# Side-chain swaps in a minibinder against a peptidyl-prolyl isomerase

The target was a peptidyl-prolyl cis-trans isomerase from Alphaproteobacteria.

Target sequence: MHRRDLLALIGASIGLPVLAQPLQTMSQATDRLQVANNVRVDVETGQGKIVIELYVDRAPITTANFLRYVDQKRYDGATFFRASRAPGPADYGLIQGGLQGDPARVLKPIAHEPTTQTGIKHTDGVVSIARNAPGTATSDFFICVGDAPYLDADPNAPGDNAGFAAFGKVVEGMDVVRKIINLPTPGVAVNPVMKGQILEPPVPILSARRAAAL

The starting design was a 68-residue minibinder: MKRVERYLKEMKELMKQVKELLENKDKMSKEEYERRFKELRKKYREIQRKNAPILFSYNSGEELKYDD

Predicted structure:
Amino acid sequence: MHRRDLLALIGASIGLPVLAQPLQTMSQATDRLQVANNVRVDVETGQGKIVIELYVDRAPITTANFLRYVDQKRYDGATFFRASRAPGPADYGLIQGGLQGDPARVLKPIAHEPTTQTGIKHTDGVVSIARNAPGTATSDFFICVGDAPYLDADPNAPGDNAGFAAFGKVVEGMDVVRKIINLPTPGVAVNPVMKGQILEPPVPILSARRAAAL
Amino acid sequence: MKRVERYLKEMKELMKQVKELLENKDKMSKEEYERRFKELRKKYREIQRKNAPILFSYNSGEELKYDD
């Protein structure tokens, strides 16, 4: 099966001046270099493999954060612990995984990259990062099942209107994601907002690794 | 946690309406069931949009201190 990754824009910080070239010419070359920076991550779970493509040029802070957890193998032995389901058929909602904000295990929080800045909207299979206030995201990420436009930034809404920082998309294994969202959730919710949403047993994340180059 | 309490109350009422619809599914046409279910899903999405900042945090219980 041949899949061209049309999201493979060359993404790079061009730190080298090109002698005697106009800035407009360099701008086009920089855009093409930024396409090539997209990275795929193989997430091996107790329910099967999920492959996530990261939009490294669109969401450089959030994708770099996720890759730090991947490269440091911090997701090994983490879990998908939450499945949030809209009423009715469980074809709408999310699954959430990570280190559950454990302060002994997470890295420093990152700046918030809103969807109005990145252009990555919360549609089916999009991967996004959990947070409290904007600027508090660490390890936890979630995968959308169905479209969730209410998670996008909305500058015209009152209060905390910054949405969540979408940074990637599932390119393989949405069947695994849909299986996980439908598993039993009798687990204890410490956060009362998550009542009825805690997977028990949680689904282990066996590993998360950069995908091998083909 | 007054925002969380209001959210939980709204969700409890919605889930009660979903339960009542499911219990009466065999007492209505398929078309009427689907219409009512679509209305409940619309209410769900409205509640989610209103409360999004508290819904996708951590399972710690600490992080819900937003000013209204």

The site comprised a hydrophobic patch (target L94, F142 and F164), a helix bearing Y150, and several loops, including those around P87, N132, D160 and V193. All structures and effects on binding were computed rather than measured. Each mutant was made from, and compared with, the best design so far, termed the incumbent.

## Helix 2 along the target surface

The swap Q48P, in binder helix 2, was a predicted downgrade to binding. Both glutamine and proline lay against target Y150, but contacts shifted elsewhere, and binder S57 lost its hydrogen bond to target N191. Proline cannot donate a backbone hydrogen bond, so it may have distorted the helix.

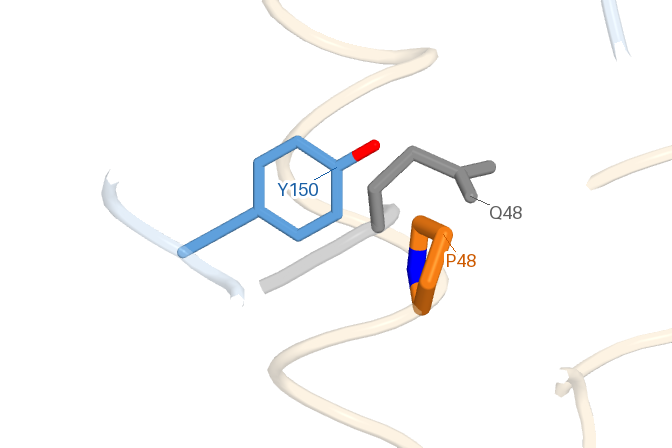
Binder swap Q48P beside target Y150, with the old side chain in gray, the new one in orange and the target in blue. Throughout, dashed lines are the polar contacts of just the one model drawn; the text follows the consensus of the predictions, so the two can differ.

With the incumbent as the baseline, P53H kept predicted affinity unchanged. Near the end of helix 2, histidine rested on target D160 as proline had. Binder Y66 lost contact with target N132 and A133 at no evident cost, and the swap was not adopted.

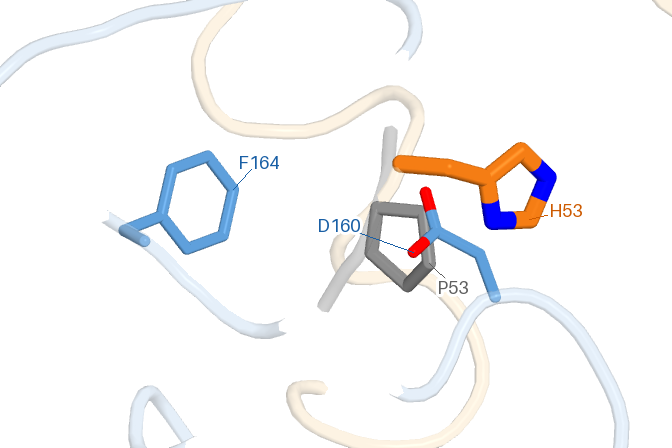
Binder swap P53H with target D160 and F164.

If tested, R49Y would be expected to come out level with the incumbent. The tyrosine, also in helix 2, preserved the arginine's contact with target Y150 and added a hydrogen bond to target D154. Polar bonds at a surface often do little more than replace bonds to water, which may explain the lack of gain. Arginine was retained.

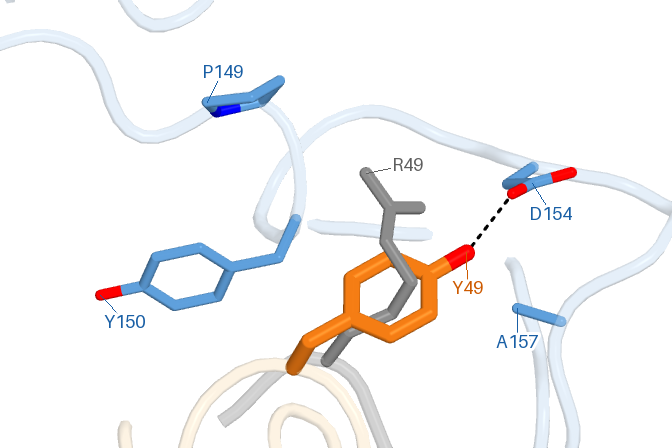
Binder swap R49Y with target P149, Y150, D154 and A157.

Against the target, the R41Y mutant was predicted to perform on par with the incumbent. This helix 2 arginine had hydrogen-bonded to the backbone of target P87 and leaned on target Y92, whereas tyrosine only grazed that region. The contacts did not explain why the loss was tolerated, and the incumbent stood.

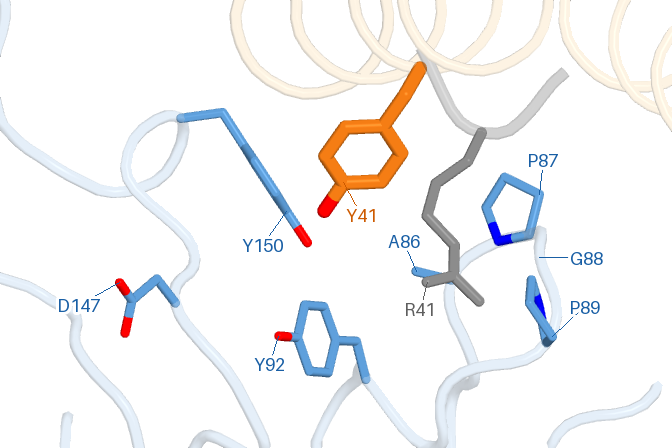
Binder swap R41Y with target residues including A86, P87, Y92 and D147.

## The hydrophobic patch and its rim

The paired swaps F56E and Y66A amounted to a computed downgrade to binding. The mutant could not be placed reliably on the target, so its contacts were unknown. In the incumbent, F56 reached from the binder's loop to target L94, F142, L151 and F164, while Y66 in helix 3 lay on target N132 and A133. Burying a carboxylate among nonpolar groups was the likelier problem, although the swaps were not separated.

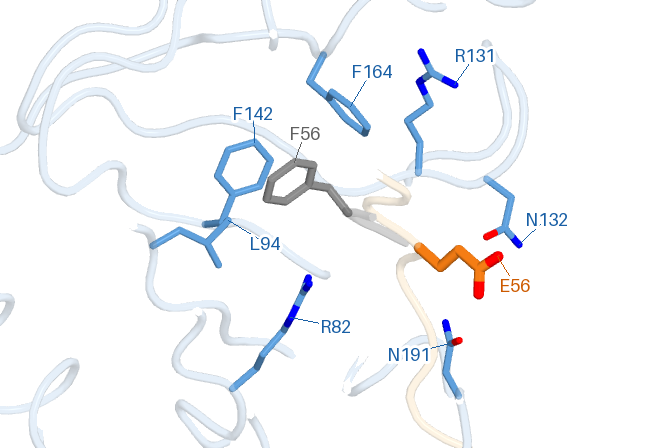
Binder swap F56E, with the mutant laid onto the incumbent's pose, among target residues including L94, F142 and F164.

Relative to the incumbent, A52L raised predicted affinity. Alanine, late in helix 2, had scarcely reached target Y150 and F164, whereas leucine settled against F164. The longer side chain plausibly filled space at the edge of the hydrophobic patch. Nearby, binder F56 gained contact with target A130 and lost a backbone hydrogen bond to target R131. This mutant became the incumbent.

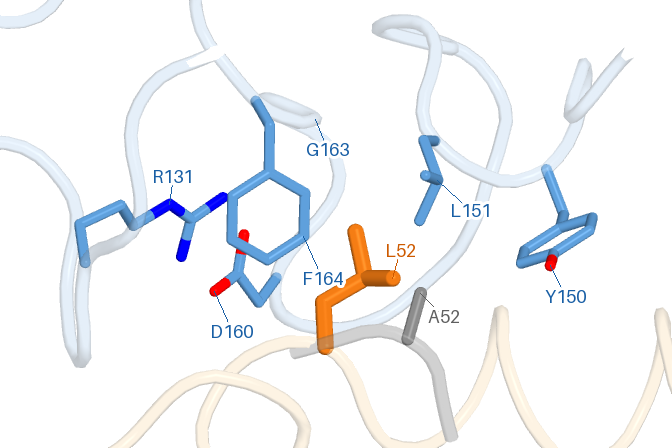
Binder swap A52L with target residues including Y150, L151 and F164.

In a test, the mutant carrying Y44W and G61H would be expected to finish ahead of the incumbent. In helix 2, tyrosine had covered target A86 and P87, and tryptophan extended that coverage to target R85 and Y150. In helix 3, glycine had brushed target V190 and N191, while histidine found no lasting partner. The broad indole ring was therefore the more plausible contributor, but neither swap was made alone. Both were carried forward.

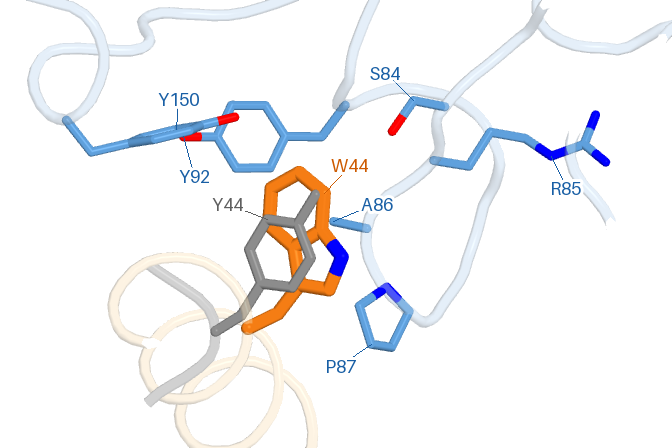
Binder swap Y44W with target residues including R85, A86, P87 and Y150.

The double mutant with F56M and Y58F, both in the binder's loop, was modelled as binding about as well as the incumbent. Methionine kept the phenylalanine's contacts with target L94, A130, F142 and F164, exchanging Q96 for L151. Binder F58 still touched target Q100, and added G101, D140 and a backbone hydrogen bond to N191. A flexible nonpolar chain could apparently stand in for the ring at position 56, at least in this pairing. Neither swap was kept.

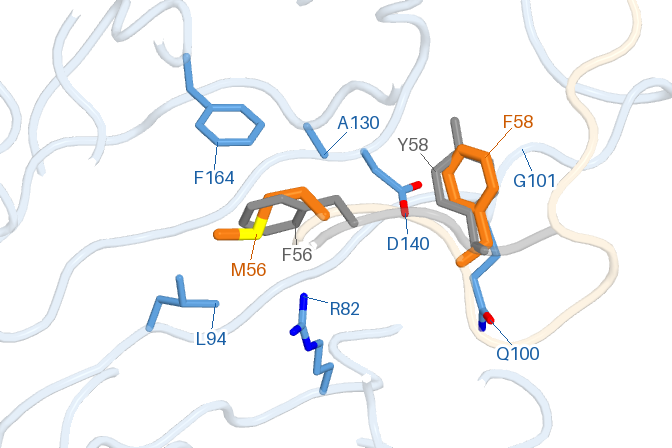
Binder swaps F56M and Y58F with target residues including L94, Q100, A130, D140 and F164.

Together, R41F and F56E were a large predicted downgrade to binding. Binder F41 still met target A86 and Y92, but lacked the salt bridge to target D91 and the hydrogen bonds to the P87 and P89 backbone that arginine made in this incumbent. Binder E56 gave up the hydrophobic patch and only skimmed target Q96, R131, N132 and M194. Both mutants containing E56 had thus fallen behind, consistent with a penalty for charge there, though R41F may have added to this loss.

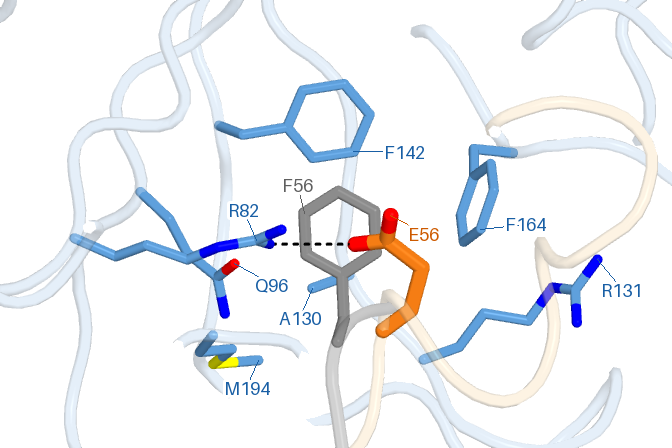
Binder swap F56E with target residues including Q96, A130, F142 and F164.

## Helix 1 and the proline-bearing loops

Taking the incumbent as the reference, M15K increased computed affinity. Methionine, in helix 1, had made only glancing contact with target P87. Lysine packed against that proline, as did binder M11 and L14, while binder F37 lost contact with target P87 and G88. Lysine's methylene groups can cover a ring while its charge stays in water, which perhaps let helix 1 sit more snugly on the loop. The swap joined the incumbent.

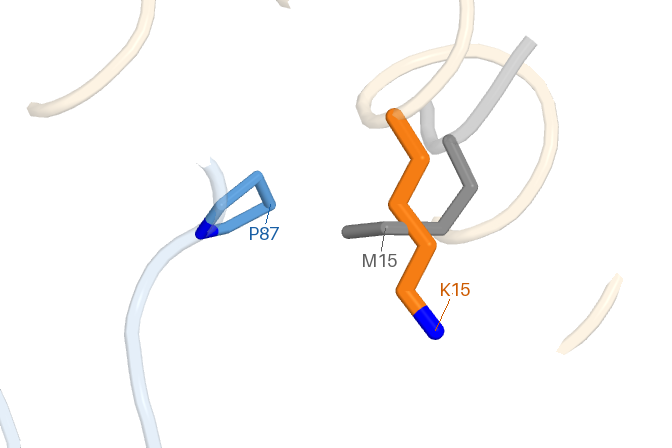
Binder swap M15K beside target P87.

If tested together, V4I and L22A would be expected to match the incumbent. Near the start of helix 1, isoleucine kept the valine's contact with target V193 and also reached P192. At the other end, alanine gave up the leucine's faint contact with target G88. These small changes either mattered little or cancelled, and neither was retained.

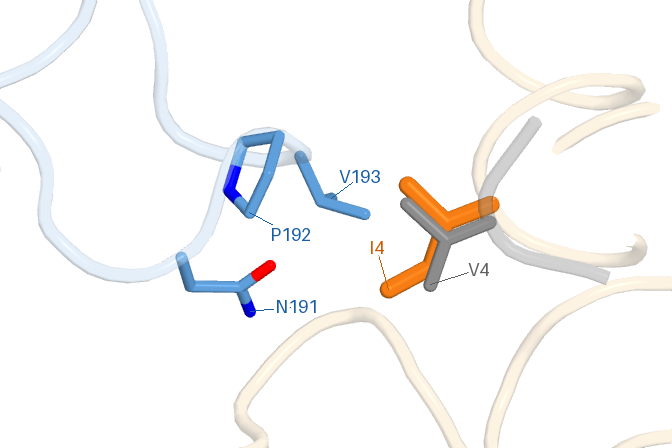
Binder swap V4I with target N191, P192 and V193.

## Helix 2 around target Y150 and F164

Against the target, the L52T mutant performed on par with the incumbent in the predictions. Threonine maintained the contact with target F164 and added a hydrogen bond to target D160. Given alanine's poorer showing, reaching F164 seemed to matter more than leucine itself, and the polar bond may have offset the smaller nonpolar surface. Leucine stayed.

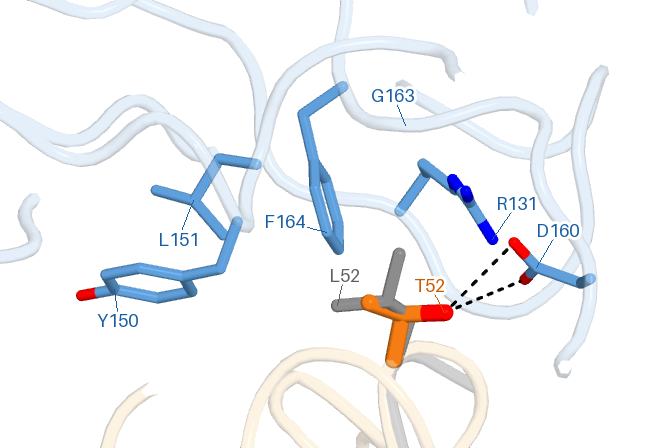
Binder swap L52T with target residues including Y150, D160 and F164.

W44S represented a step down in predicted binding. Tryptophan had spanned target R85, A86, P87, Y92 and Y150, while serine hardly reached P87. Binder R41 also lost its salt bridge to target D91. This single swap supported the inference that position 44 needed a large side chain, and tryptophan was kept.

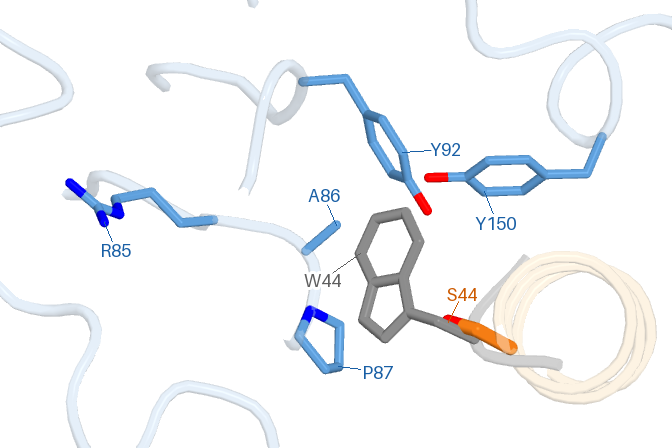
Binder swap W44S with target R85, A86, P87, Y92 and Y150.

R49K left modelled affinity at the incumbent's baseline. Lysine remained against target Y150 and traded the arginine's hydrogen bond to the target D160 backbone for a salt bridge with target D154. Arginine, tyrosine and lysine had all touched Y150, suggesting that the choice of polar partner mattered little. The swap was set aside.

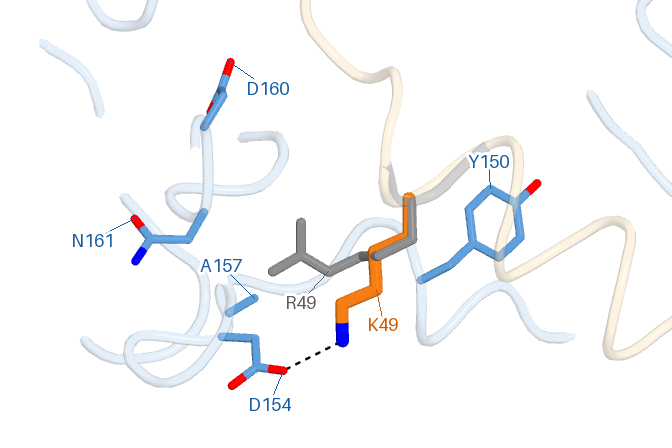
Binder swap R49K with target residues including Y150, D154 and D160.

## Helix 3 and the target's N132 loop

Put to a test, Y66D would be expected to come out even with the incumbent. Tyrosine had rested on target N132, whereas aspartate made no persistent contact. The ring therefore appeared dispensable, which pointed further to F56E as the cause of the earlier loss alongside Y66A. The incumbent was unchanged.

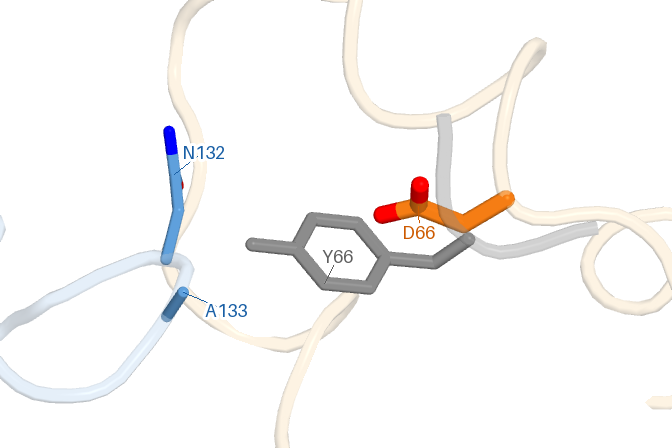
Binder swap Y66D with target N132 and A133.

## The whole interface

The best design carried M15K, Y44W, A52L and G61H. It was predicted to bind far better than the starting design, and its interface was modelled with confidence.

Final sequence: MKRVERYLKEMKELKKQVKELLENKDKMSKEEYERRFKELRKKWREIQRKNLPILFSYNSHEELKYDD

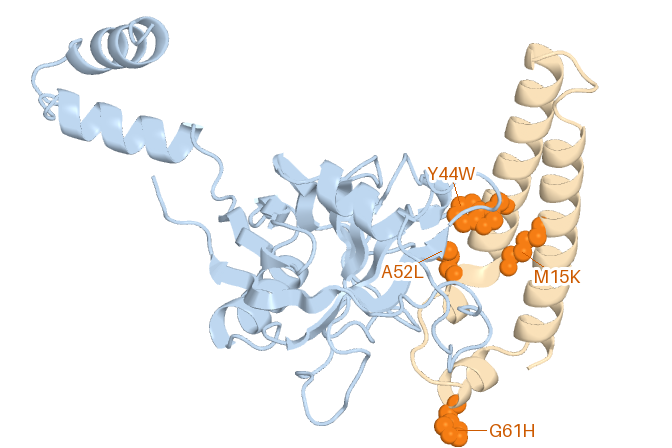
The final complex, with the target in pale blue, the binder in pale orange and side chains that differ from the start as orange spheres.

The predictions favored a bulky nonpolar side chain at binder position 56, phenylalanine or possibly methionine, seated on target L94, F142 and F164. They also favored a large aromatic at position 44, with tryptophan bridging the target's P87 loop and Y150, leucine or threonine at position 52 to reach target F164, and lysine over methionine at position 15 beside target P87. Binder positions 41, 49, 53 and 66 each tolerated the single swaps tried, and extra hydrogen bonds did not reliably help. The changes to avoid, by these predictions, were proline within helix 2 at position 48, a small side chain at position 44 and, most probably, a negative charge at position 56.